The target is a Tsi6 domain-containing protein from the bacterium Rheinheimera; Tsi6 proteins are best known as immunity proteins, which protect bacteria from a toxin delivered by their neighbors. The binder is a nanobody, a single antibody domain that reaches its target mainly through three loops, CDR1, CDR2 and CDR3. Residues in both proteins are numbered sequentially along the chains shown here.

Target sequence: MGTKRDMLDQQLLSAAFESINTHLKYEKGNLGLEIIRSQLQWLLDYARGNTLTGSKLKDIALGQLAMREVETLDMELAEKLYEIQSVVNEIK

Starting nanobody: QVQLQESGGGLVQAGGSLRLSCAKSGRTSGRLSFGWFRQAPGKEREFVAAISARRGRTNYADSVKGRFTILRDKGMNTAYLQMNSLEPEDTAVYYCAAHGYFSKEEEEYGFWGQGTQVTVSS

Predicted structure:
Amino acid sequence: MGTKRDMLDQQLLSAAFESINTHLKYEKGNLGLEIIRSQLQWLLDYARGNTLTGSKLKDIALGQLAMREVETLDMELAEKLYEIQSVVNEIK
Amino acid sequence: QVQLQESGGGLVQAGGSLRLSCAKSGRTSGRLSFGWFRQAPGKEREFVAAISARRGRTNYADSVKGRFTILRDKGMNTAYLQMNSLEPEDTAVYYCAAHGYFSKEEEEYGFWGQGTQVTVSS
């Protein structure tokens, strides 16, 4: 439990979360971006010890969503999401 | 476009060693995670090993842990698979794959090599 949570970089998660929120100010209603935000929020809660289990790790799809929704919009954010997804794939 | 080319395959006796190489050519805007998969005759392709793009974390299939080591050069253009203590069951075509992030699932990898044959005789 603690070992898995510790592999997630909270600063990287927070930076990605702030970036997605900025994009959503100008892309209101974009379902893909909303899902990314929701998954980042859950991962932040998980990394901080604020979830009961890690069962939703298997549902994280930031990599696929970043490819479809983010690369053409903000490649720097896409790269952050890819790094986060790599860690999720290791611990899930 | 990114292209991957495997090399280093061949025939080796059981207990022997081989090192596979995977050379990337073409340009990417970001670093790639590399993976190795293999397919024995009549079987589905299976995950062997992977190394993540930024932190270099490694993951191995249980069947190869302790015997195989995935490595990557500092330039991020070449991945290697060091295979020690080879067994006849390791006989397969070995494929290099690359993607923006690590995965054990072959369906997520966007770039693939053509494969290199490894044959382990008893």

The site is a helical surface of the target. One part of it is greasy, with Met67, Met75 and Tyr82 prominent, and Gly63, Gln64 and Gln85 close by. Another part is strongly acidic, with Glu71, Glu79, Glu83 and Glu90. Ser86 and Asn89 add polar character near Glu90.

The starting nanobody addresses both parts. In CDR2, Arg54 forms a salt bridge with target Glu79, Arg55 with Asp9 and Glu83, and Arg57 with Glu90, where Asn59 also rests. In CDR3, His99 sits on Met67, Tyr101 covers Gly63, Met67, Tyr82 and Gln85, and Phe102 lies over Ser86, Asn89 and Glu90 while its backbone hydrogen-bonds to Ser86 and Asn89.

Everything below is computed, not measured: the structures are models, and each verdict on binding comes from how a structure prediction model scores the interface of that variant. Whether any of these nanobodies really binds is unknown. Each variant is compared with the template, meaning the best design so far, and replaces it only if it is predicted to be better.

The first variant is S29Q/F102H, one change in CDR1 and one in CDR3. It is inferior by the score, so the template stays. In the template, Ser29 makes only slight contact with target Met75, whereas Phe102 has the broad contact described above. The variant's model is too uncertain to show where Gln29 or His102 goes. A plausible reason for the loss is that histidine, smaller and more polar than phenylalanine, covers the surface around Ser86 and Asn89 less well, but the two changes are not separated.

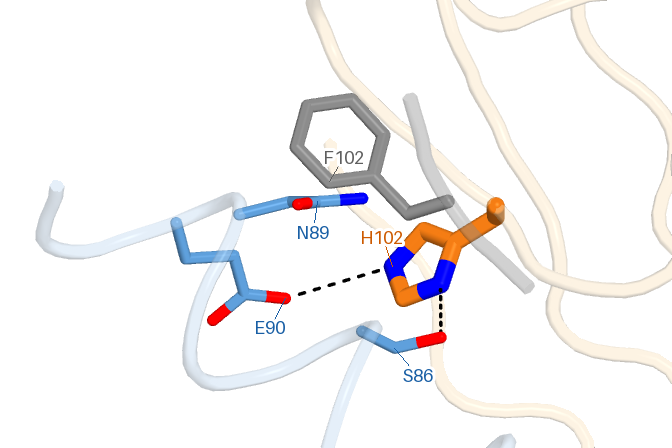
Close-up of F102H, with the old side chain in gray, the new one in orange and target residues Ser86, Asn89 and Glu90 in blue. Here and below, any dashes link polar atoms that lie close in one sampled model; some don't hold up in repeat predictions, and the text doesn't count them.

Next comes G30Y/R54Y, in CDR1 and CDR2. The calculation neither favors nor disfavors it, and the template is kept. Gly30 has only a marginal contact with Glu79; Tyr30 reaches Glu71, Met75 and Tyr82. Arg54 gives up its salt bridge with Glu79, and Tyr54 lies against Glu79 and Tyr82 instead. New aromatic contact may be offsetting the lost charge pairing, though the pair alone cannot show which change does what.

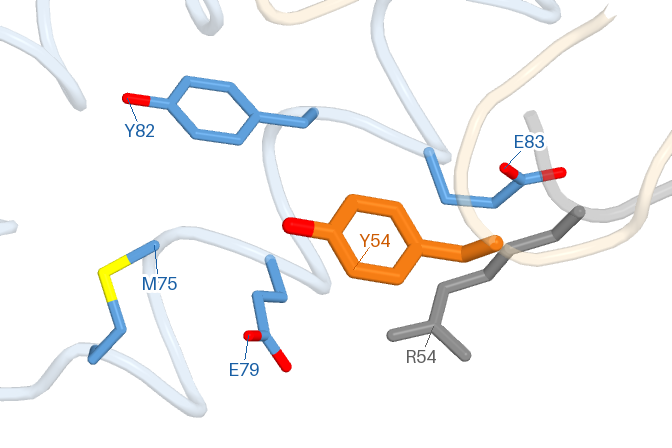
Close-up of R54Y in the variant that also carries G30Y, with target residues Met75, Glu79, Tyr82 and Glu83.

The variant R54Y then makes the CDR2 change by itself. It is level with the template in the prediction, and the template remains. The salt bridge with Glu79 is gone again, and Tyr54 now rests on Glu79 and Glu83. On this template, then, an aromatic ring seems to serve about as well as a positive charge at position 54.

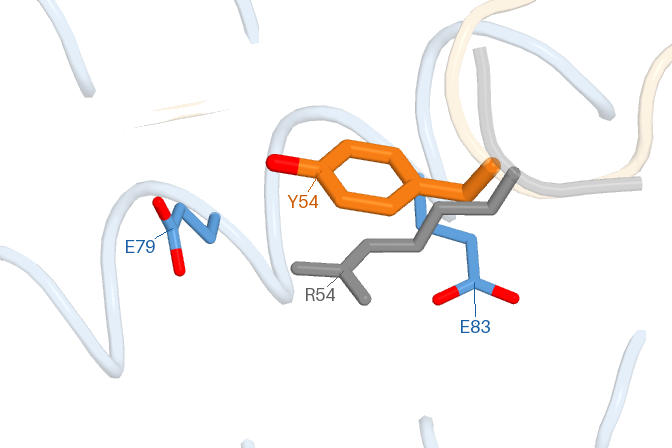
Close-up of R54Y as a single change, with target residues Glu79 and Glu83.

S33N/R55P changes CDR1 and CDR2. It comes out behind in the prediction and is not carried forward. Ser33 has no lasting contact with the target, while Arg55 holds salt bridges with Asp9 and Glu83. Neither new side chain is placed reliably in the model. Proline carries no charge and cannot pair with those acids, which probably contributes to the loss, although S33N is not tested alone.

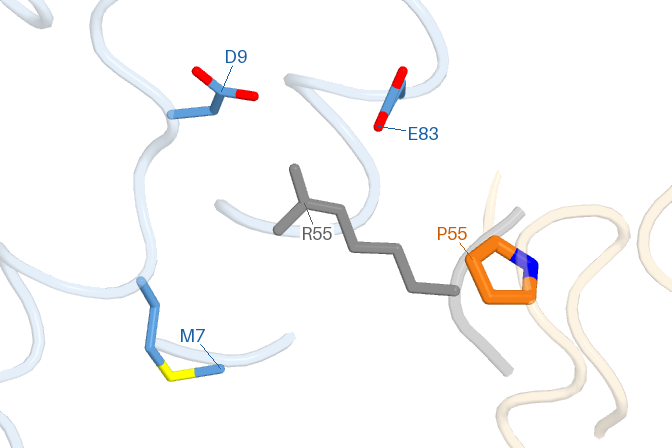
Close-up of R55P, with target residues Met7, Asp9 and Glu83.

N59R/S103K adds two positive charges, one in CDR2 and one in CDR3. The variant is disfavored by the calculation, and the template holds. Asn59 rests on Glu90 and Ser103 only grazes Asn89; in the variant, neither Arg59 nor Lys103 has a trustworthy position. More positive charge near an acidic surface sounds attractive, yet Glu90 already pairs with Arg57, so further charge there may be redundant. The contacts do not settle the matter.

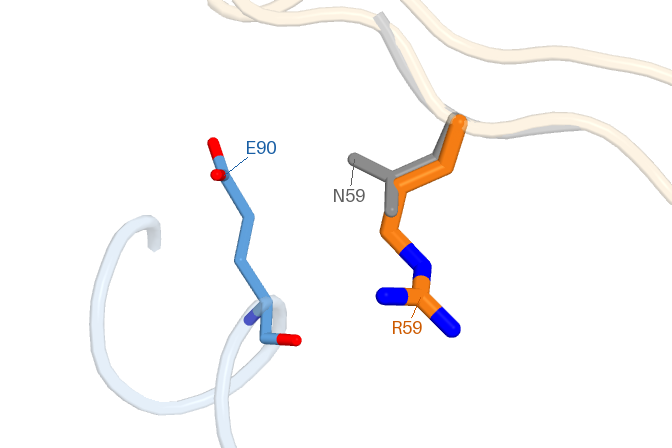
Close-up of N59R, with the variant laid onto the template's pose and target residue Glu90 shown.

S29K/S52Y replaces two small serines, in CDR1 and CDR2. It is far superior by the score and becomes the new template. Ser29 had only a light contact with Met75, and Lys29 now lies firmly against it. Ser52 had no steady contact at all; Tyr52 covers Ser86 and hydrogen-bonds to Glu90. Larger side chains that fill space and still offer polar groups appear to suit this mixed surface. How much each change contributes is not known.

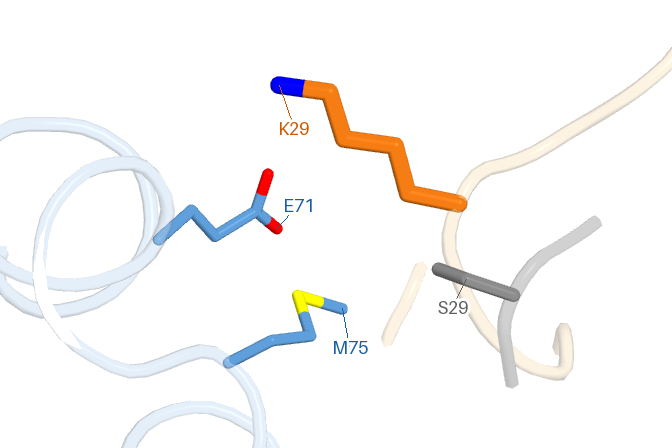
Close-up of S29K, with target residues Glu71 and Met75.

On this new template, R54Y/R55Y turns two neighboring CDR2 arginines into tyrosines. The result is a large predicted loss, and the template is unchanged. Arg54 had paired with Glu79 and Arg55 with Glu83; neither tyrosine is confidently placed. Since R54Y alone was neutral on the earlier template, suspicion falls on the loss of charge at position 55, or on losing both charges together. R55Y by itself is not tried, so this remains an inference.

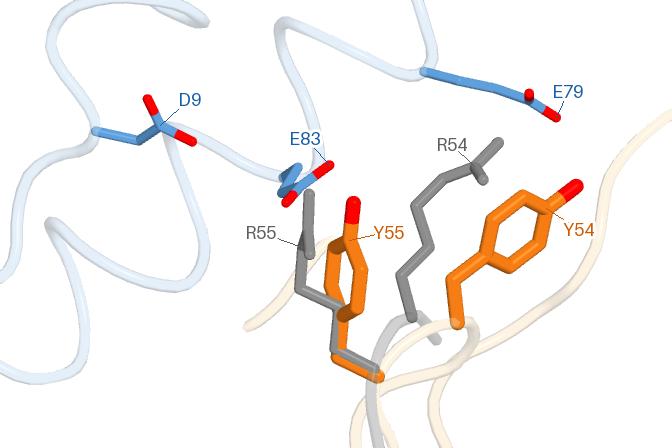
Close-up of R54Y and R55Y, with the variant laid onto the template's pose and target residues Asp9, Glu79 and Glu83 shown.

H99I/Y101F makes two CDR3 side chains more hydrophobic. The variant comes out ahead in the prediction, and both changes are carried forward. Ile99 keeps the contact with Met67 that His99 had. Phe101 stays on Gly63, Tyr82 and Gln85 and adds Gln64, while its own contact with Met67 drops away. The likely benefit is a better match in polarity: isoleucine and phenylalanine are greasier than the residues they replace, and so are Met67 and the ring of Tyr82. The gain belongs to the pair.

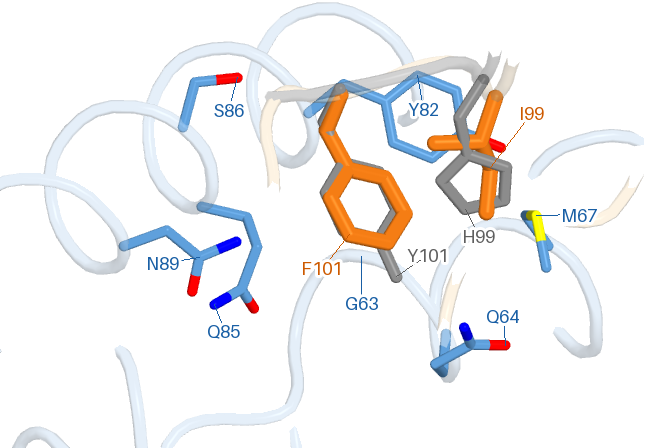
Close-up of H99I and Y101F, with target residues Gly63, Gln64, Met67, Tyr82, Gln85, Ser86 and Asn89.

G100I places a bulky side chain between those two CDR3 residues. It is strongly disfavored by the calculation, and the template stays. Gly100 has only a faint contact with Tyr82, whereas Ile100 lies against both Met67 and Tyr82. Those are sensible hydrophobic partners, but Ile99 loses Met67 and Lys29 loses Met75. The added bulk probably displaces neighbors that were already doing useful work.

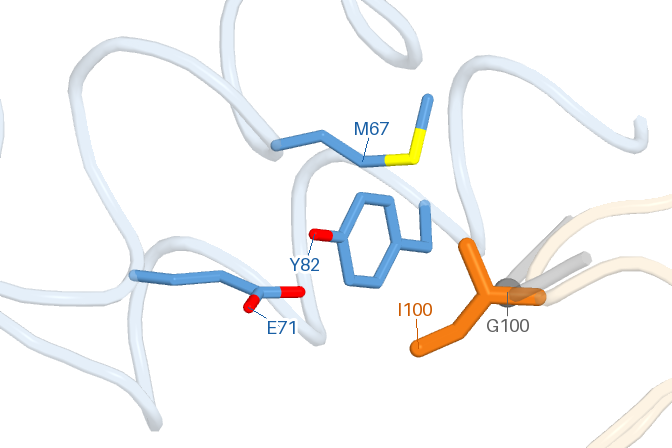
Close-up of G100I, with target residues Met67, Glu71 and Tyr82.

R31H/F101N changes CDR1 and CDR3. It falls far behind in the prediction and is dropped. Arg31 makes just a slight contact with Glu79, but Phe101 covers Gly63, Gln64, Tyr82 and Gln85. Neither His31 nor Asn101 is placed with confidence. Asparagine is small and polar, so it can hardly replace a phenylalanine ring in the greasy patch; that is the more likely cause, though R31H is present too.

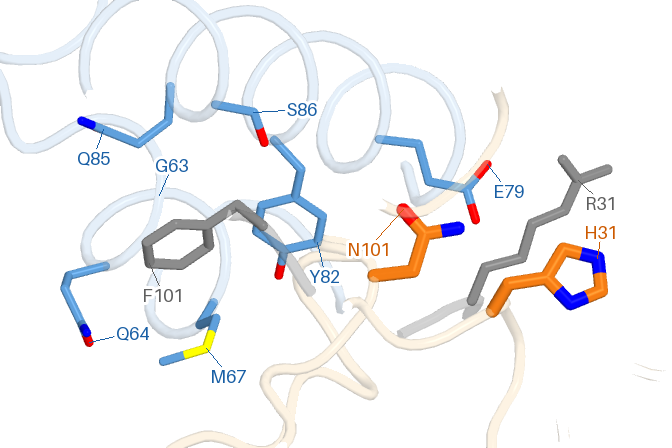
Close-up of R31H and F101N, with the variant laid onto the template's pose and target residues Gly63, Gln64, Met67, Glu79, Tyr82, Gln85 and Ser86 shown.

F101Q tests position 101 without a companion. It brings a large predicted loss, and the template is retained. The contacts of Phe101 with Gly63, Gln64, Tyr82 and Gln85 are no longer modelled reliably once glutamine takes its place. Because this is the only change, the loss can be assigned to it. Glutamine is longer than asparagine but still polar and not aromatic, which suggests that length alone does not meet the need here.

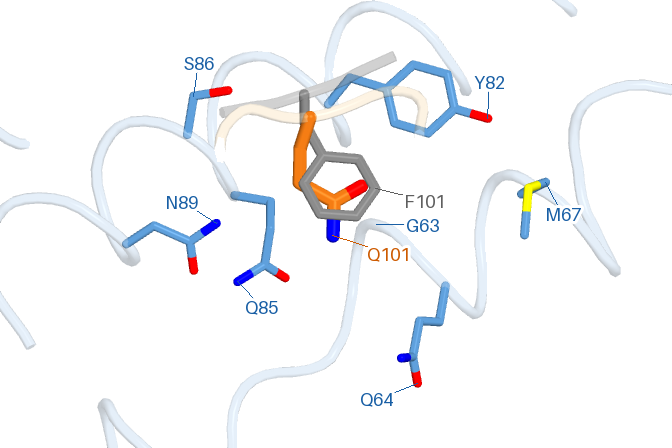
Close-up of F101Q, with target residues Gly63, Gln64, Met67, Tyr82, Gln85, Ser86 and Asn89.

R54Y now returns as a single change, on a template that has gained Lys29, Tyr52, Ile99 and Phe101. This time it is superior by the score and becomes the template. Arg54's salt bridge with Glu79 gives way to a hydrogen bond and close packing by Tyr54 on the same glutamate. Tyrosine can combine a polar group with an aromatic surface, which fits. Why the change helps here but was neutral at the start is not explained by the contacts; it does show that the value of a change can depend on its surroundings.

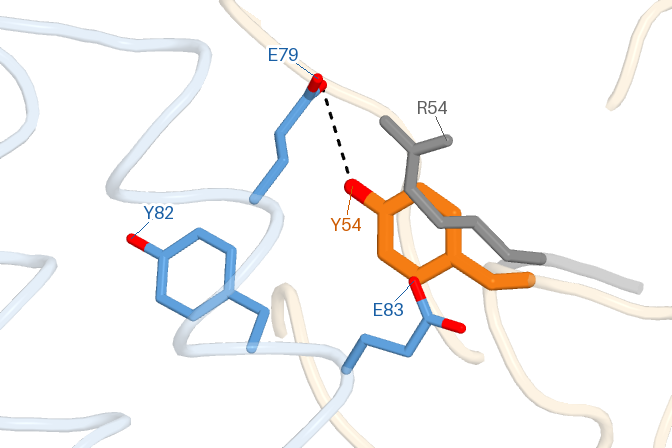
Close-up of R54Y on the updated template, with target residues Glu79, Tyr82 and Glu83.

F34Y/G100R pairs a CDR1 change with another large residue at position 100. It is inferior by the score, so neither change is kept. Position 34 has no steady target contact before or after. Arg100 gains a good deal on paper: it lies against Met67 and Tyr82 and forms a salt bridge with Glu71, while Phe101 picks up Met67. In exchange, Lys29 loses Met75. As with isoleucine, bulk at position 100 may disturb its surroundings more than its new contacts repay.

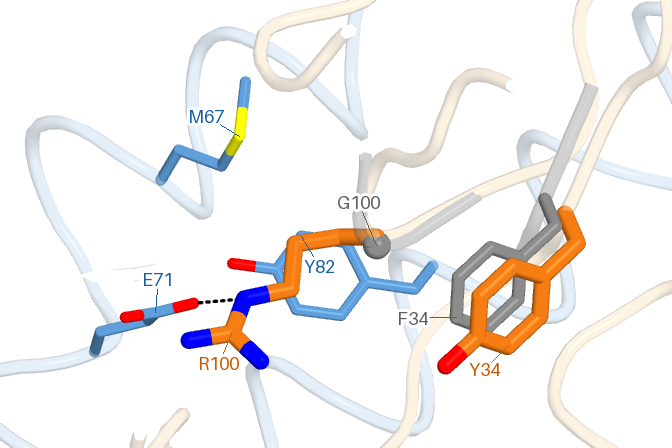
Close-up of G100R in the variant that also carries F34Y, with target residues Met67, Glu71 and Tyr82.

G100R alone removes the CDR1 change from that comparison. It is a large predicted loss, and the template stands. The contacts are the same as in the pair: Arg100 meets Met67, Tyr82 and Glu71, Phe101 gains Met67, and Lys29 loses Met75. G100R is therefore harmful by itself in the prediction, even with a new salt bridge. The pair fared less badly, so F34Y may soften the effect, but it is not tested alone.

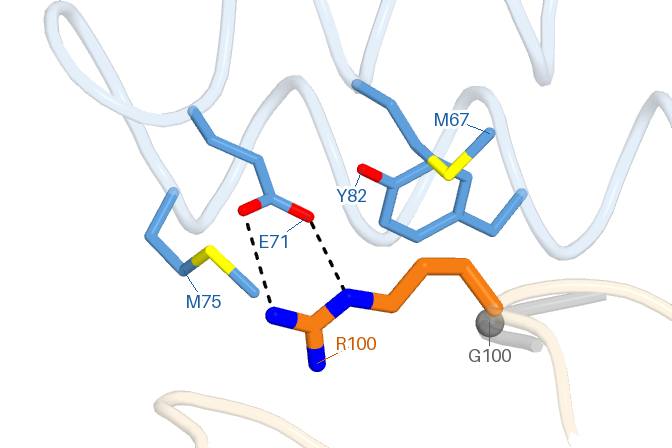
Close-up of G100R as a single change, with target residues Met67, Glu71, Met75 and Tyr82.

G56N/K104R changes one residue in CDR2 and one in CDR3. The score hardly moves, and the template is kept. Neither position has a steady contact with the target, before or after. Tyr54 does gain contact with Tyr82, but this brings no clear benefit. Changes away from the interface often have little effect, which fits this result.

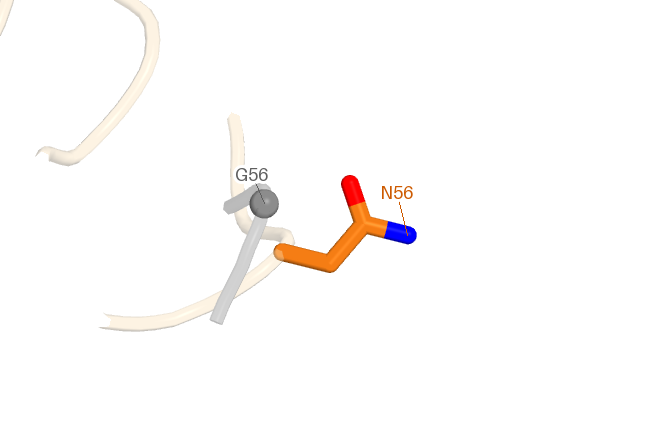
Close-up of G56N, where no target residue is close enough to be drawn.

K104R, taken alone, swaps one positively charged CDR3 residue for another. It is on a par with the template in the prediction and is not adopted. Lys104 has no steady contact with the target, and neither does Arg104. With the charge conserved and no partner on the target, a neutral outcome is unsurprising.

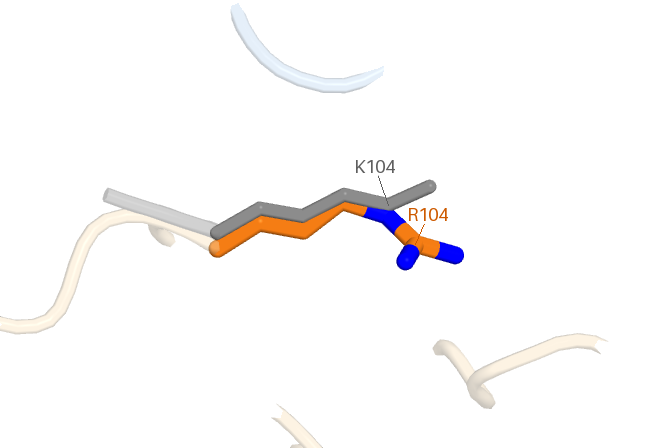
Close-up of K104R, where no target residue is close enough to be drawn.

G30V/N59Y enlarges one residue in CDR1 and one in CDR2. The calculation disfavors it heavily, and the template is not replaced. Gly30 only skims Met75 and Glu79, while Val30 settles on Met75 and Tyr82. Asn59 has a weak contact with Glu90, which Tyr59 strengthens. However, Tyr52 loses its hydrogen bond to Glu90. Crowding around that glutamate could explain part of the loss, but the two changes are not separated and the size of the drop is not fully accounted for.

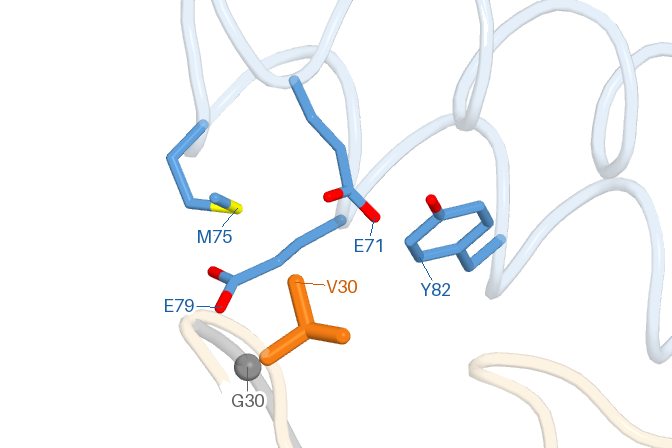
Close-up of G30V, with target residues Glu71, Met75, Glu79 and Tyr82.

The series ends here. The best design overall is the template that took up R54Y, and it differs from the starting nanobody by S29K, S52Y, R54Y, H99I and Y101F. It is far superior to the start by the score, and its interface is modelled with confidence.

Final nanobody: QVQLQESGGGLVQAGGSLRLSCAKSGRTKGRLSFGWFRQAPGKEREFVAAIYAYRGRTNYADSVKGRFTILRDKGMNTAYLQMNSLEPEDTAVYYCAAIGFFSKEEEEYGFWGQGTQVTVSS

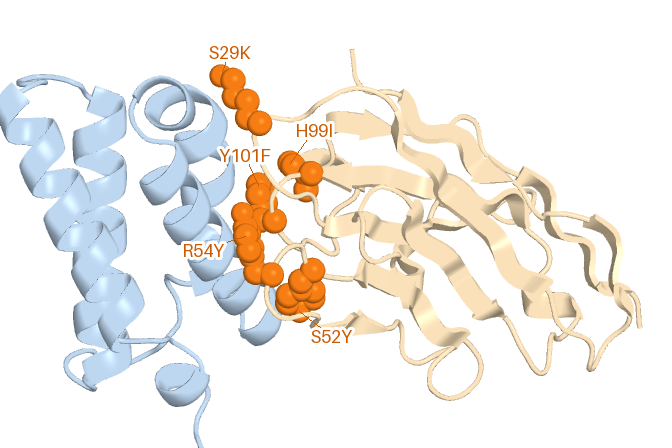
The whole final complex, with the target in pale blue, the binder in pale orange and the side chains that differ from the start as orange spheres.

What does this target want from a binder? On the greasy patch, the predictions favor an aromatic, hydrophobic residue at position 101, where phenylalanine covers Gly63, Gln64, Tyr82 and Gln85. Glutamine there is clearly costly, and asparagine is probably so. Isoleucine at position 99 suits Met67, though its gain was shared with Y101F. Position 100 is best left as glycine: both isoleucine and arginine made contacts of their own and still lost heavily.

Along the acidic side, Arg55 and Arg57 pair with Glu83 and Glu90. Losing Arg55 went badly both times, but always alongside another change, so keeping it is prudent rather than proven; Arg57 was never varied. Tyrosine at position 54 serves Glu79 well in the final setting. Tyr52, with Ser86 and Glu90, and Lys29, on Met75, arrived together in a strongly favored pair. Phe102 is worth keeping for its contacts with Ser86, Asn89 and Glu90, with the caution that its one replacement was tested in a pair.

The main things to avoid are polar residues at position 101, bulk at position 100, and the assumption that one more contact or charge must help. Position 104 has no steady target contact and tolerates arginine, so it offers little to gain in binding.